Side-chain substitutions in a minibinder against a VOC domain-containing protein

Target sequence: MISQVKHVSVPVKNQDAALEFYTKKLGFKLAVDVEAGDQRWIELEIPGGETCIVLFTPEGHEERIGSLSNIIFTADNIEETVEKLKANGVNFVQEPVKESWGTYALFSDLDGNTFCLSSS

Starting binder sequence: GLSPREALFEELKRWARANGFPVEKGEATAKSLRKLQTAFYKYLVEDFERRHGPENISKDFVEQIIASRVAKVMADLREELRQ

Structure prediction before any mutation:
């Protein structure tokens, strides 16, 4: 039976710049950074999570760069998390909004991939 | 105090009663609960759109979050009715 989502792949323009963003600004951990033929394979772990983030450059499909827009991350203390990420220089395209069903915010990476941060 | 999930659960029941959806043991059915779930989801989405506009950049994420949160409190209701 299917057991889990292994990876979410993020289409980026420059893997070195993206690696800096996801590790230094978001706090993800580098797990794998290897060359496999003409491809560079970067896997990132989210502390406390199971699903990895993969950074890839979509050669021949450059229109995909920055196109990811449907991933929701959770944070236990969303207000503190937003303040920290902003201090690290993360661009928030939607400041936190508190609703009866939850609190959420939106941020983007260097390439325009957009993520939601949701209260737990 | 109530957790956010507990608060939404109470809102669900209050809204259901106000809108004629059965939420009591012996009145609610699998069919009526599916209708309640759909209606409450739609209400929360429409309420969001009314306050923030139908073309808000967050709309797709909000719909997913609402769907997930409604599903959880509906599971809580089904469990309460089973006991």
């Amino acid at each position: 039976m299917i057991s889990q989502v292994k990876h979410v792949s993020v289409p980026v323009k420059n893997q070195d710049a993206a690696l800096e963003f996801y590790t230094k600004k978001l706090g993800f951990k580098l797990a794998v950074d290897v060359e496999a033929g003409d491809q560079r394979w970067i896997e990132l772990e989210i502390p406390g999570g199971e699903t990895c983030i993969v950074l890839f450059t979509p050669e021949g499909h450059e229109e995909r760069i920055g196109s990811l827009s449907n991933i929701i991350f959770t944070a236990d203390n969303i207000e503190e998390t937003v303040e920290k990420l902003k201090a690290n220089g993360v661009n928030f395209v939607q400041e936190p909004v508190k609703e009866s069903w939850g609190t959420y915010a939106l941020f983007s990476d260097l390439d325009g991939n957009t993520f939601c941060l949701s209260s737990s | 105090g109530l957790s956010p999930r507990e608060a939404l659960f109470e809102e669900l029941k209050r809204w259901a009663r106000a809108n004629g959806f059965p939420v009591e043991k012996g009145e609610a059915t699998a069919k009526s609960l599916r209708k309640l779930q759909t209606a409450f989801y739609k209400y929360l989405v429409e309420d969001f759109e009314r306050r923030h506009g139908p073309e808000n950049i967050s709309k797709d994420f909000v719909e997913q979050i609402i769907a997930s949160r409604v599903a959880k409190v509906m599971a809580d209701l089904r469990e309460e009715l089973r006991q």

All structures and outcomes here are computed predictions, not laboratory measurements.

1. The first mutant had phenylalanine in place of Leu8, which lay in the binder's first helix against target Trp101. It was predicted to perform far better than the starting design and became the baseline. Phe8 touched target Ser100 as well as Trp101, so the larger ring probably covered this loop more fully.

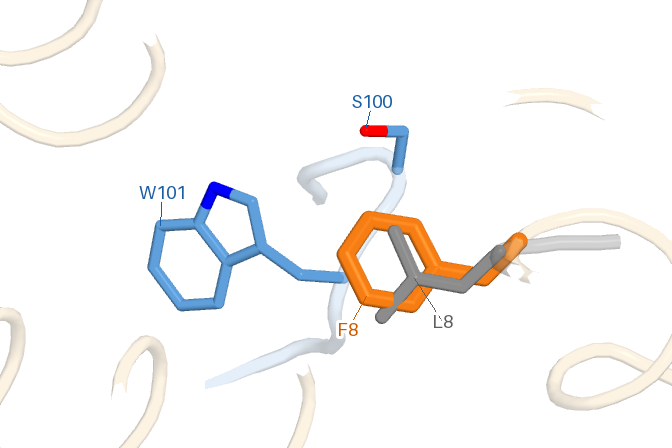
Binder Leu8 (gray) to phenylalanine (orange), with target Ser100 and Trp101 (blue). Dashes in these pictures mark polar contacts in a single prediction; a bond that most other predictions lack is treated as absent in the text.

2. Binder Arg69, in helix 3, touched target Trp101 and hydrogen-bonded to Ser118 and the backbones of Trp101 and Ser119. Glutamine in its place tended to leave predicted binding alone, and the baseline stood. Gln69 kept only the packing against Trp101, suggesting that the hydrogen bonds brought little net benefit.

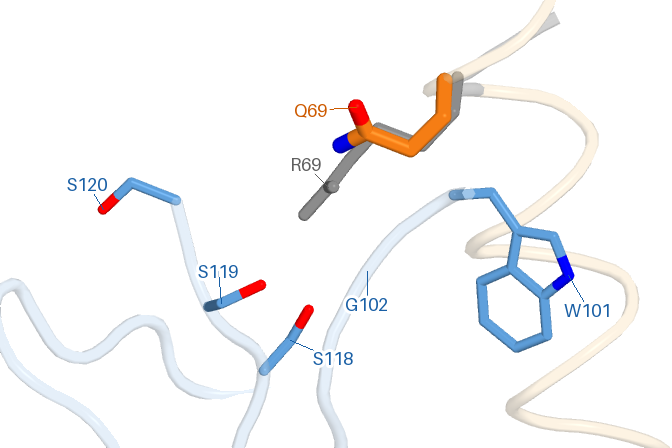
Binder Arg69 to glutamine, with target Trp101, Ser118 and Ser119.

3. This mutant had glutamate in place of Ala30, a helix 2 residue without lasting target contact. For modelled binding, the substitution was neutral, and it was not kept. Glu30 also stayed off the target, which likely explains the result.

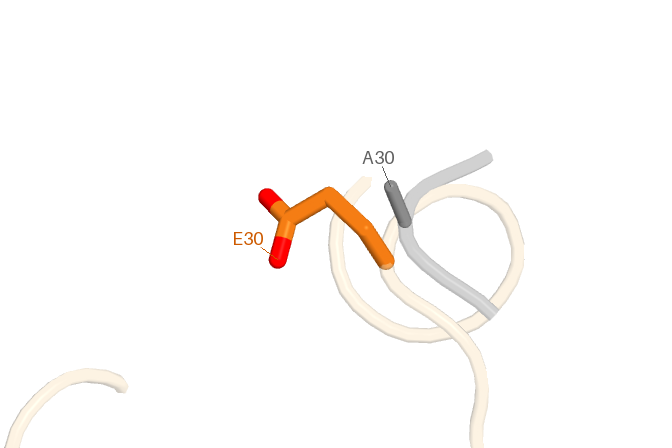
Binder Ala30 to glutamate, with no target residue close enough to show.

4. Asparagine was put in place of Phe61, whose ring reached from helix 3 to target Ser69, Asn70, Ile72, Leu106 and Cys116. The mutant showed poorer predicted binding. Asn61 touched only Cys116, and was probably too small and polar to cover this largely hydrophobic patch.

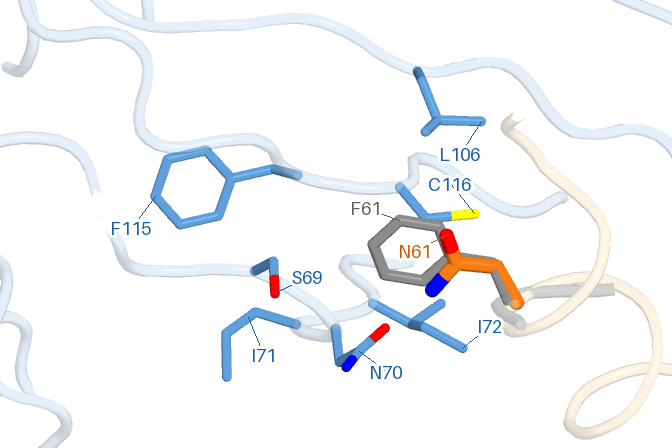
Binder Phe61 to asparagine, with target Ile72, Leu106 and Cys116.

5. Alanine in place of Ser58, a helix 3 residue against target Tyr104 and Leu106, was combined with glutamine in place of Arg69, beside target Trp101. Compared with the baseline, the mutant gained predicted affinity, and both substitutions were carried forward. Ala58 kept the same neighbours, Gln69 lacked arginine's hydrogen bonds, and binder Ile65 now reached target Ser118. Since Gln69 alone had been neutral, alanine probably supplied the gain, its methyl group suiting nonpolar surroundings.

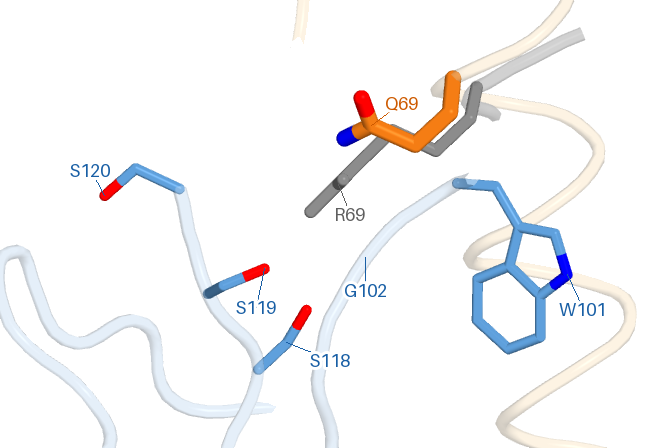
Binder Arg69 to glutamine, with target Trp101, Ser118 and Ser119.

6. Leucine returned in place of Phe8, which had covered target Ser100 and Trp101. With this substitution, the binder was expected to bind less well. Leu8 reached only Trp101, again suggesting that broader coverage of the loop mattered.

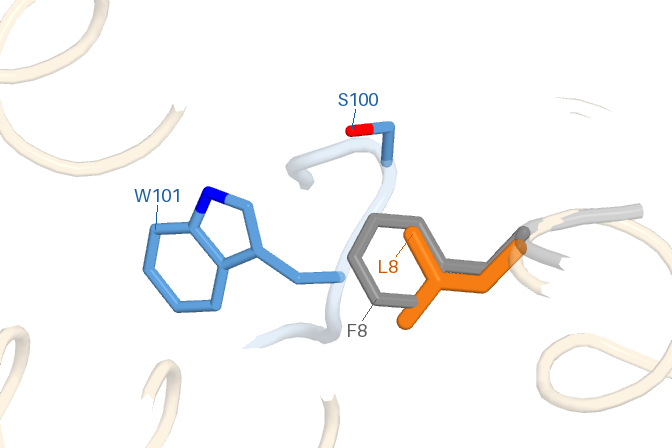
Binder Phe8 to leucine, with target Ser100 and Trp101.

7. Helix 3 received alanine in place of Phe61, on the target's Ile72 patch, and phenylalanine in place of Ile66, against target Trp101. The mutant was predicted to perform far worse than the baseline, and no reliable bound arrangement emerged. A cavity at position 61, crowding at 66, or both could have been responsible.

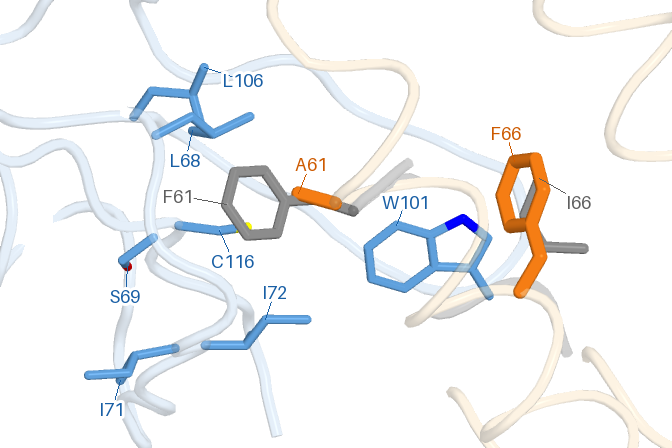
Binder Phe61 to alanine and Ile66 to phenylalanine, with target Ile72, Trp101, Leu106 and Cys116.

8. Next came arginine in place of Lys42, in helix 2 and out of steady contact, with asparagine in place of Gln69, against target Trp101. The pair left computed binding about the same and was not kept. Arg42 stayed clear of the target, while Asn69 hydrogen-bonded to the Trp101 backbone, perhaps an even trade for the lost packing.

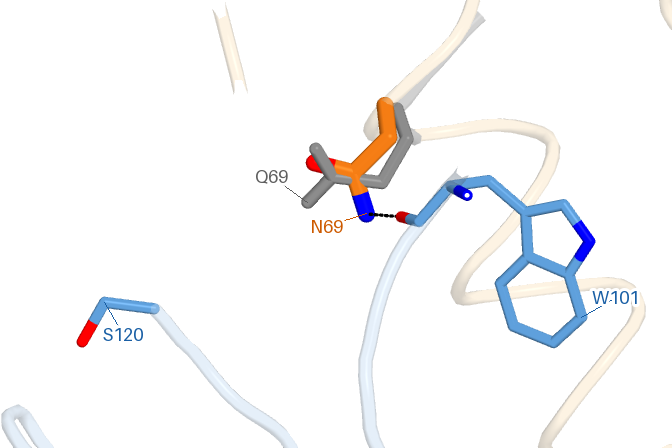
Binder Gln69 to asparagine, with target Trp101 and Ser120.

9. Glutamine in place of Glu11, which hydrogen-bonded from helix 1 to target Ser100, accompanied methionine in place of Phe61, on the Ile72 patch. For predicted binding, the pair was neutral, and the baseline stood. Gln11 kept the hydrogen bond. Met61 touched target Leu68, Ile72 and Cys116, though binder Gln64 lost Ile72. A long hydrophobic chain apparently could stand in for the ring, at least in this pairing.

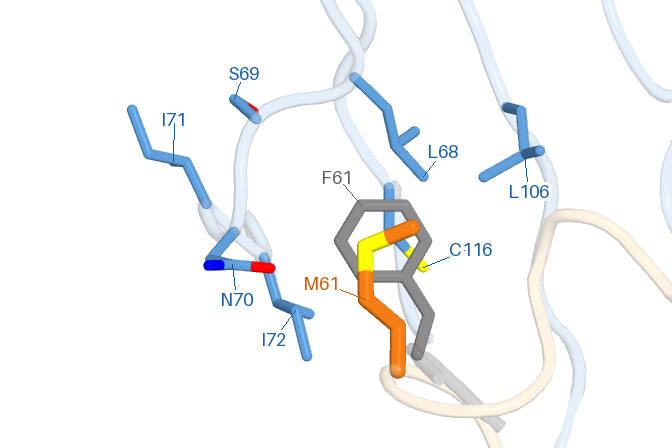
Binder Phe61 to methionine, with target Leu68, Ile72 and Cys116.

10. Valine was tried in place of Phe8, the ring over target Ser100 and Trp101. The mutant showed much poorer predicted binding. Val8 touched only Trp101, and a new hydrogen bond from binder Gln69 to that residue's backbone did not compensate. The order phenylalanine, leucine, valine suggested that size mattered here.

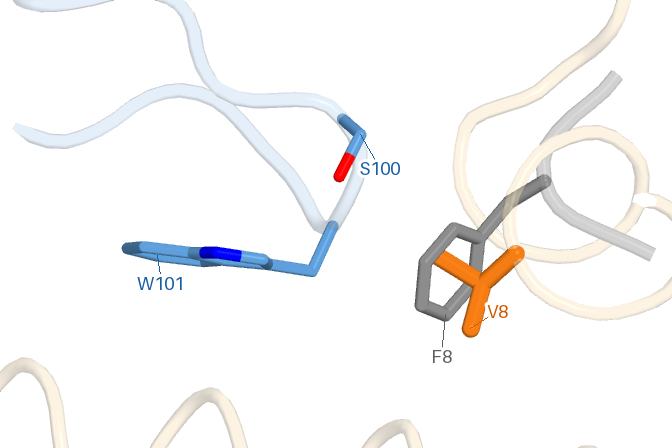
Binder Phe8 to valine, with target Ser100 and Trp101.

11. This mutant carried leucine in place of Ala58, which sat against target Tyr104 and Leu106. Relative to the baseline, it lost modelled affinity. Leu58 met target Gln94, Val97 and Leu106, and nearby contacts shifted, with binder Phe48 and Val62 both losing Tyr104. The extra bulk probably disturbed the seating of the helices.

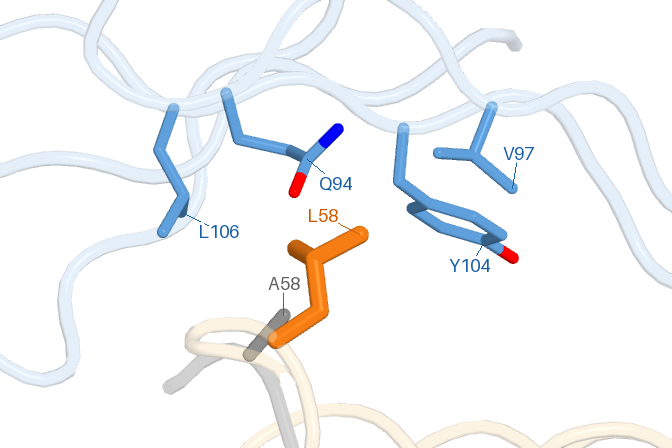
Binder Ala58 to leucine, with target Gln94, Val97, Tyr104 and Leu106.

12. Threonine was put in place of Ile65, a helix 3 residue touching target Trp101 and Ser118. The resulting binder was expected to bind far more weakly. Thr65 retained only Trp101, and binder Gln64 lost target Ile72. A shorter side chain bearing a hydroxyl likely filled this space poorly.

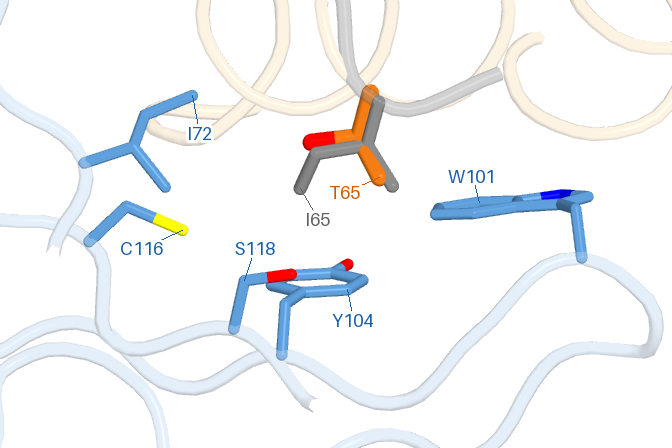
Binder Ile65 to threonine, with target Ile72, Trp101 and Ser118.

13. The next substitution was phenylalanine in place of Gln69, which leaned on target Trp101. The mutant was predicted to perform worse than the baseline. Phe69 also touched Trp101, so the contacts did not explain the loss.

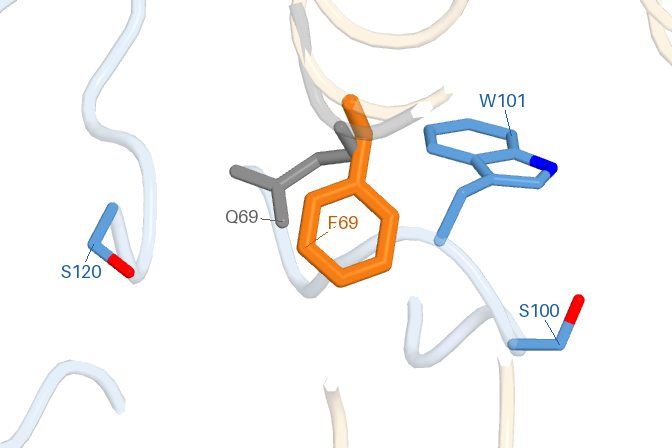
Binder Gln69 to phenylalanine, with target Ser100, Trp101 and Ser120.

14. Helix 3 received histidine in place of both Val62, which touched target Trp101 and Tyr104, and Lys72, which had no stable target contact. The pair greatly worsened predicted binding, and the binder could not be placed with confidence. A bulkier, polar residue at 62 may have clashed with the target's rings, but neither substitution was tried alone.

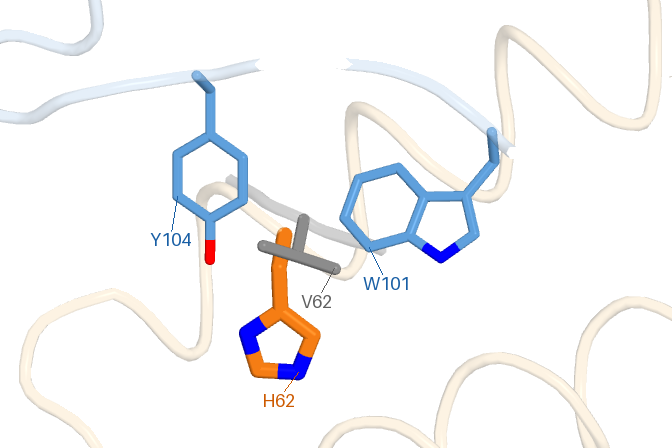
Binder Val62 to histidine, with target Trp101 and Tyr104.

15. Threonine stood in place of both Phe61, on the target's Ile72 patch, and Ile65, against target Trp101 and Ser118. For computed binding, this was strongly detrimental. Thr61 kept only Ile72 and Cys116, Thr65 only Trp101, and binder Asp47 came near the similarly charged target Glu99. Lost hydrophobic packing was the likely cause, though Thr65 alone had been so costly that the share of Thr61 was unclear.

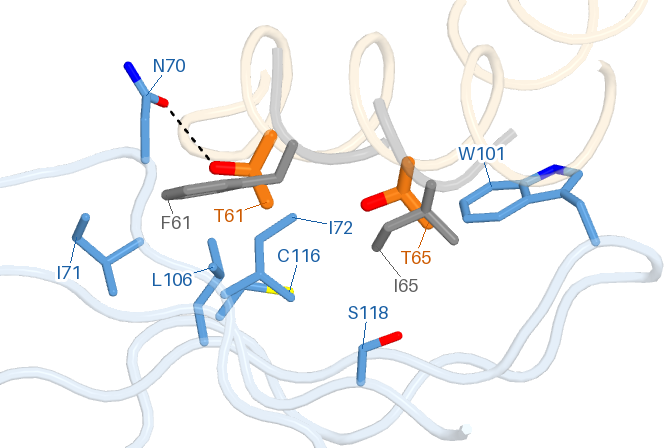
Binder Phe61 and Ile65 to threonine, with target Ile72, Trp101, Cys116 and Ser118.

16. Lysine in place of Phe61, on the same patch, was paired with leucine in place of Gln69, beside target Trp101. The mutant showed far poorer predicted binding and gave no dependable model of the complex. Burying a charge among hydrophobic residues was a plausible cause, although Leu69 may have contributed.

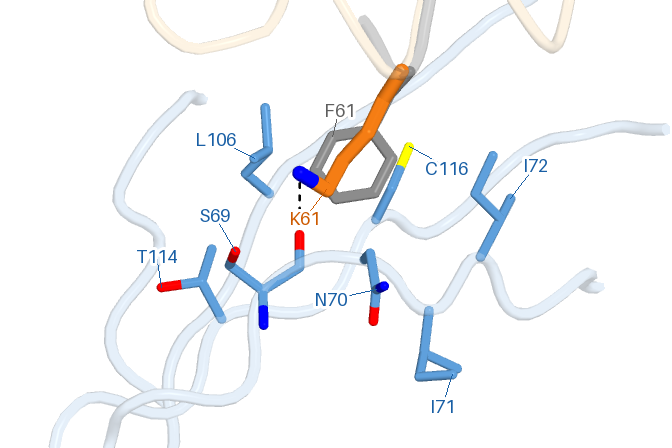
Binder Phe61 to lysine, with target Ile72, Leu106 and Cys116.

17. Tryptophan was put in place of Phe48, a helix 2 residue resting on target Tyr104. Compared with the baseline, the mutant gained predicted affinity, and the substitution was kept. Trp48 lay against target Trp101 and hydrogen-bonded to Tyr104, while binder Ile65 lost target Ser118. The indole probably helped by offering both a broad face and a hydrogen-bond donor.

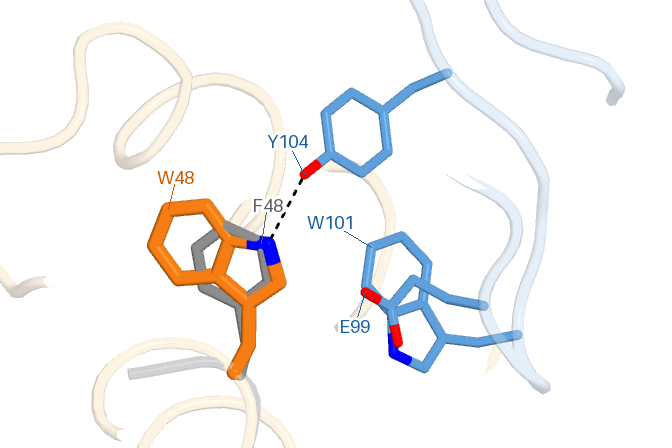
Binder Phe48 to tryptophan, with target Glu99, Trp101 and Tyr104.

The best design overall was mutant 17, carrying Phe8, Trp48, Ala58 and Gln69. It was predicted to bind far better than the starting design, with a confidently modelled interface.

Final binder sequence: GLSPREAFFEELKRWARANGFPVEKGEATAKSLRKLQTAFYKYLVEDWERRHGPENIAKDFVEQIIASQVAKVMADLREELRQ

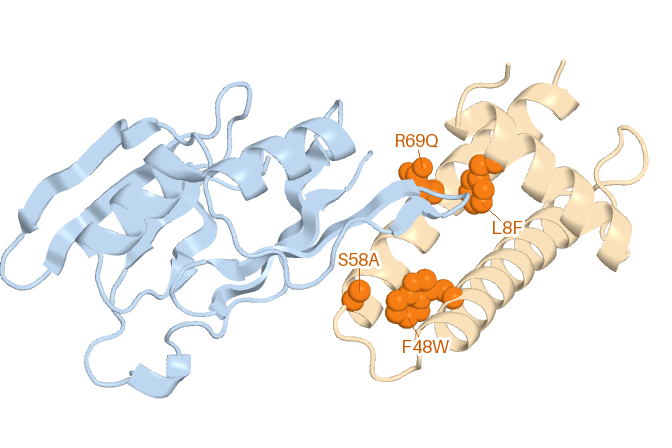
The final complex, with the target pale blue, the binder pale orange and the side chains that differ from the start as orange spheres.

The predictions favor a binder that surrounds target Trp101 and covers the nearby strands bearing Ile72, Tyr104, Leu106 and Cys116. Around Trp101, they prefer large aromatics at binder positions 8 and 48 and a hydrophobic residue such as isoleucine at 65, alongside Leu44, Val62 and Ile66. Over the strands, they favor a small nonpolar residue at 58 and a large hydrophobic one at 61, phenylalanine or possibly methionine. Position 69 tolerated arginine, glutamine and asparagine but fared worse with phenylalanine. Polar links from binder Glu11 to target Ser100, and from binder Arg51 and His52 to target Glu99, persisted, though their worth was not isolated. The predictions argue against shrinking position 8, adding much bulk at 58, or placing small polar residues at 61 or 65. Less certainly, because the evidence came from paired substitutions, they also disfavor alanine or lysine at 61 and histidine at 62.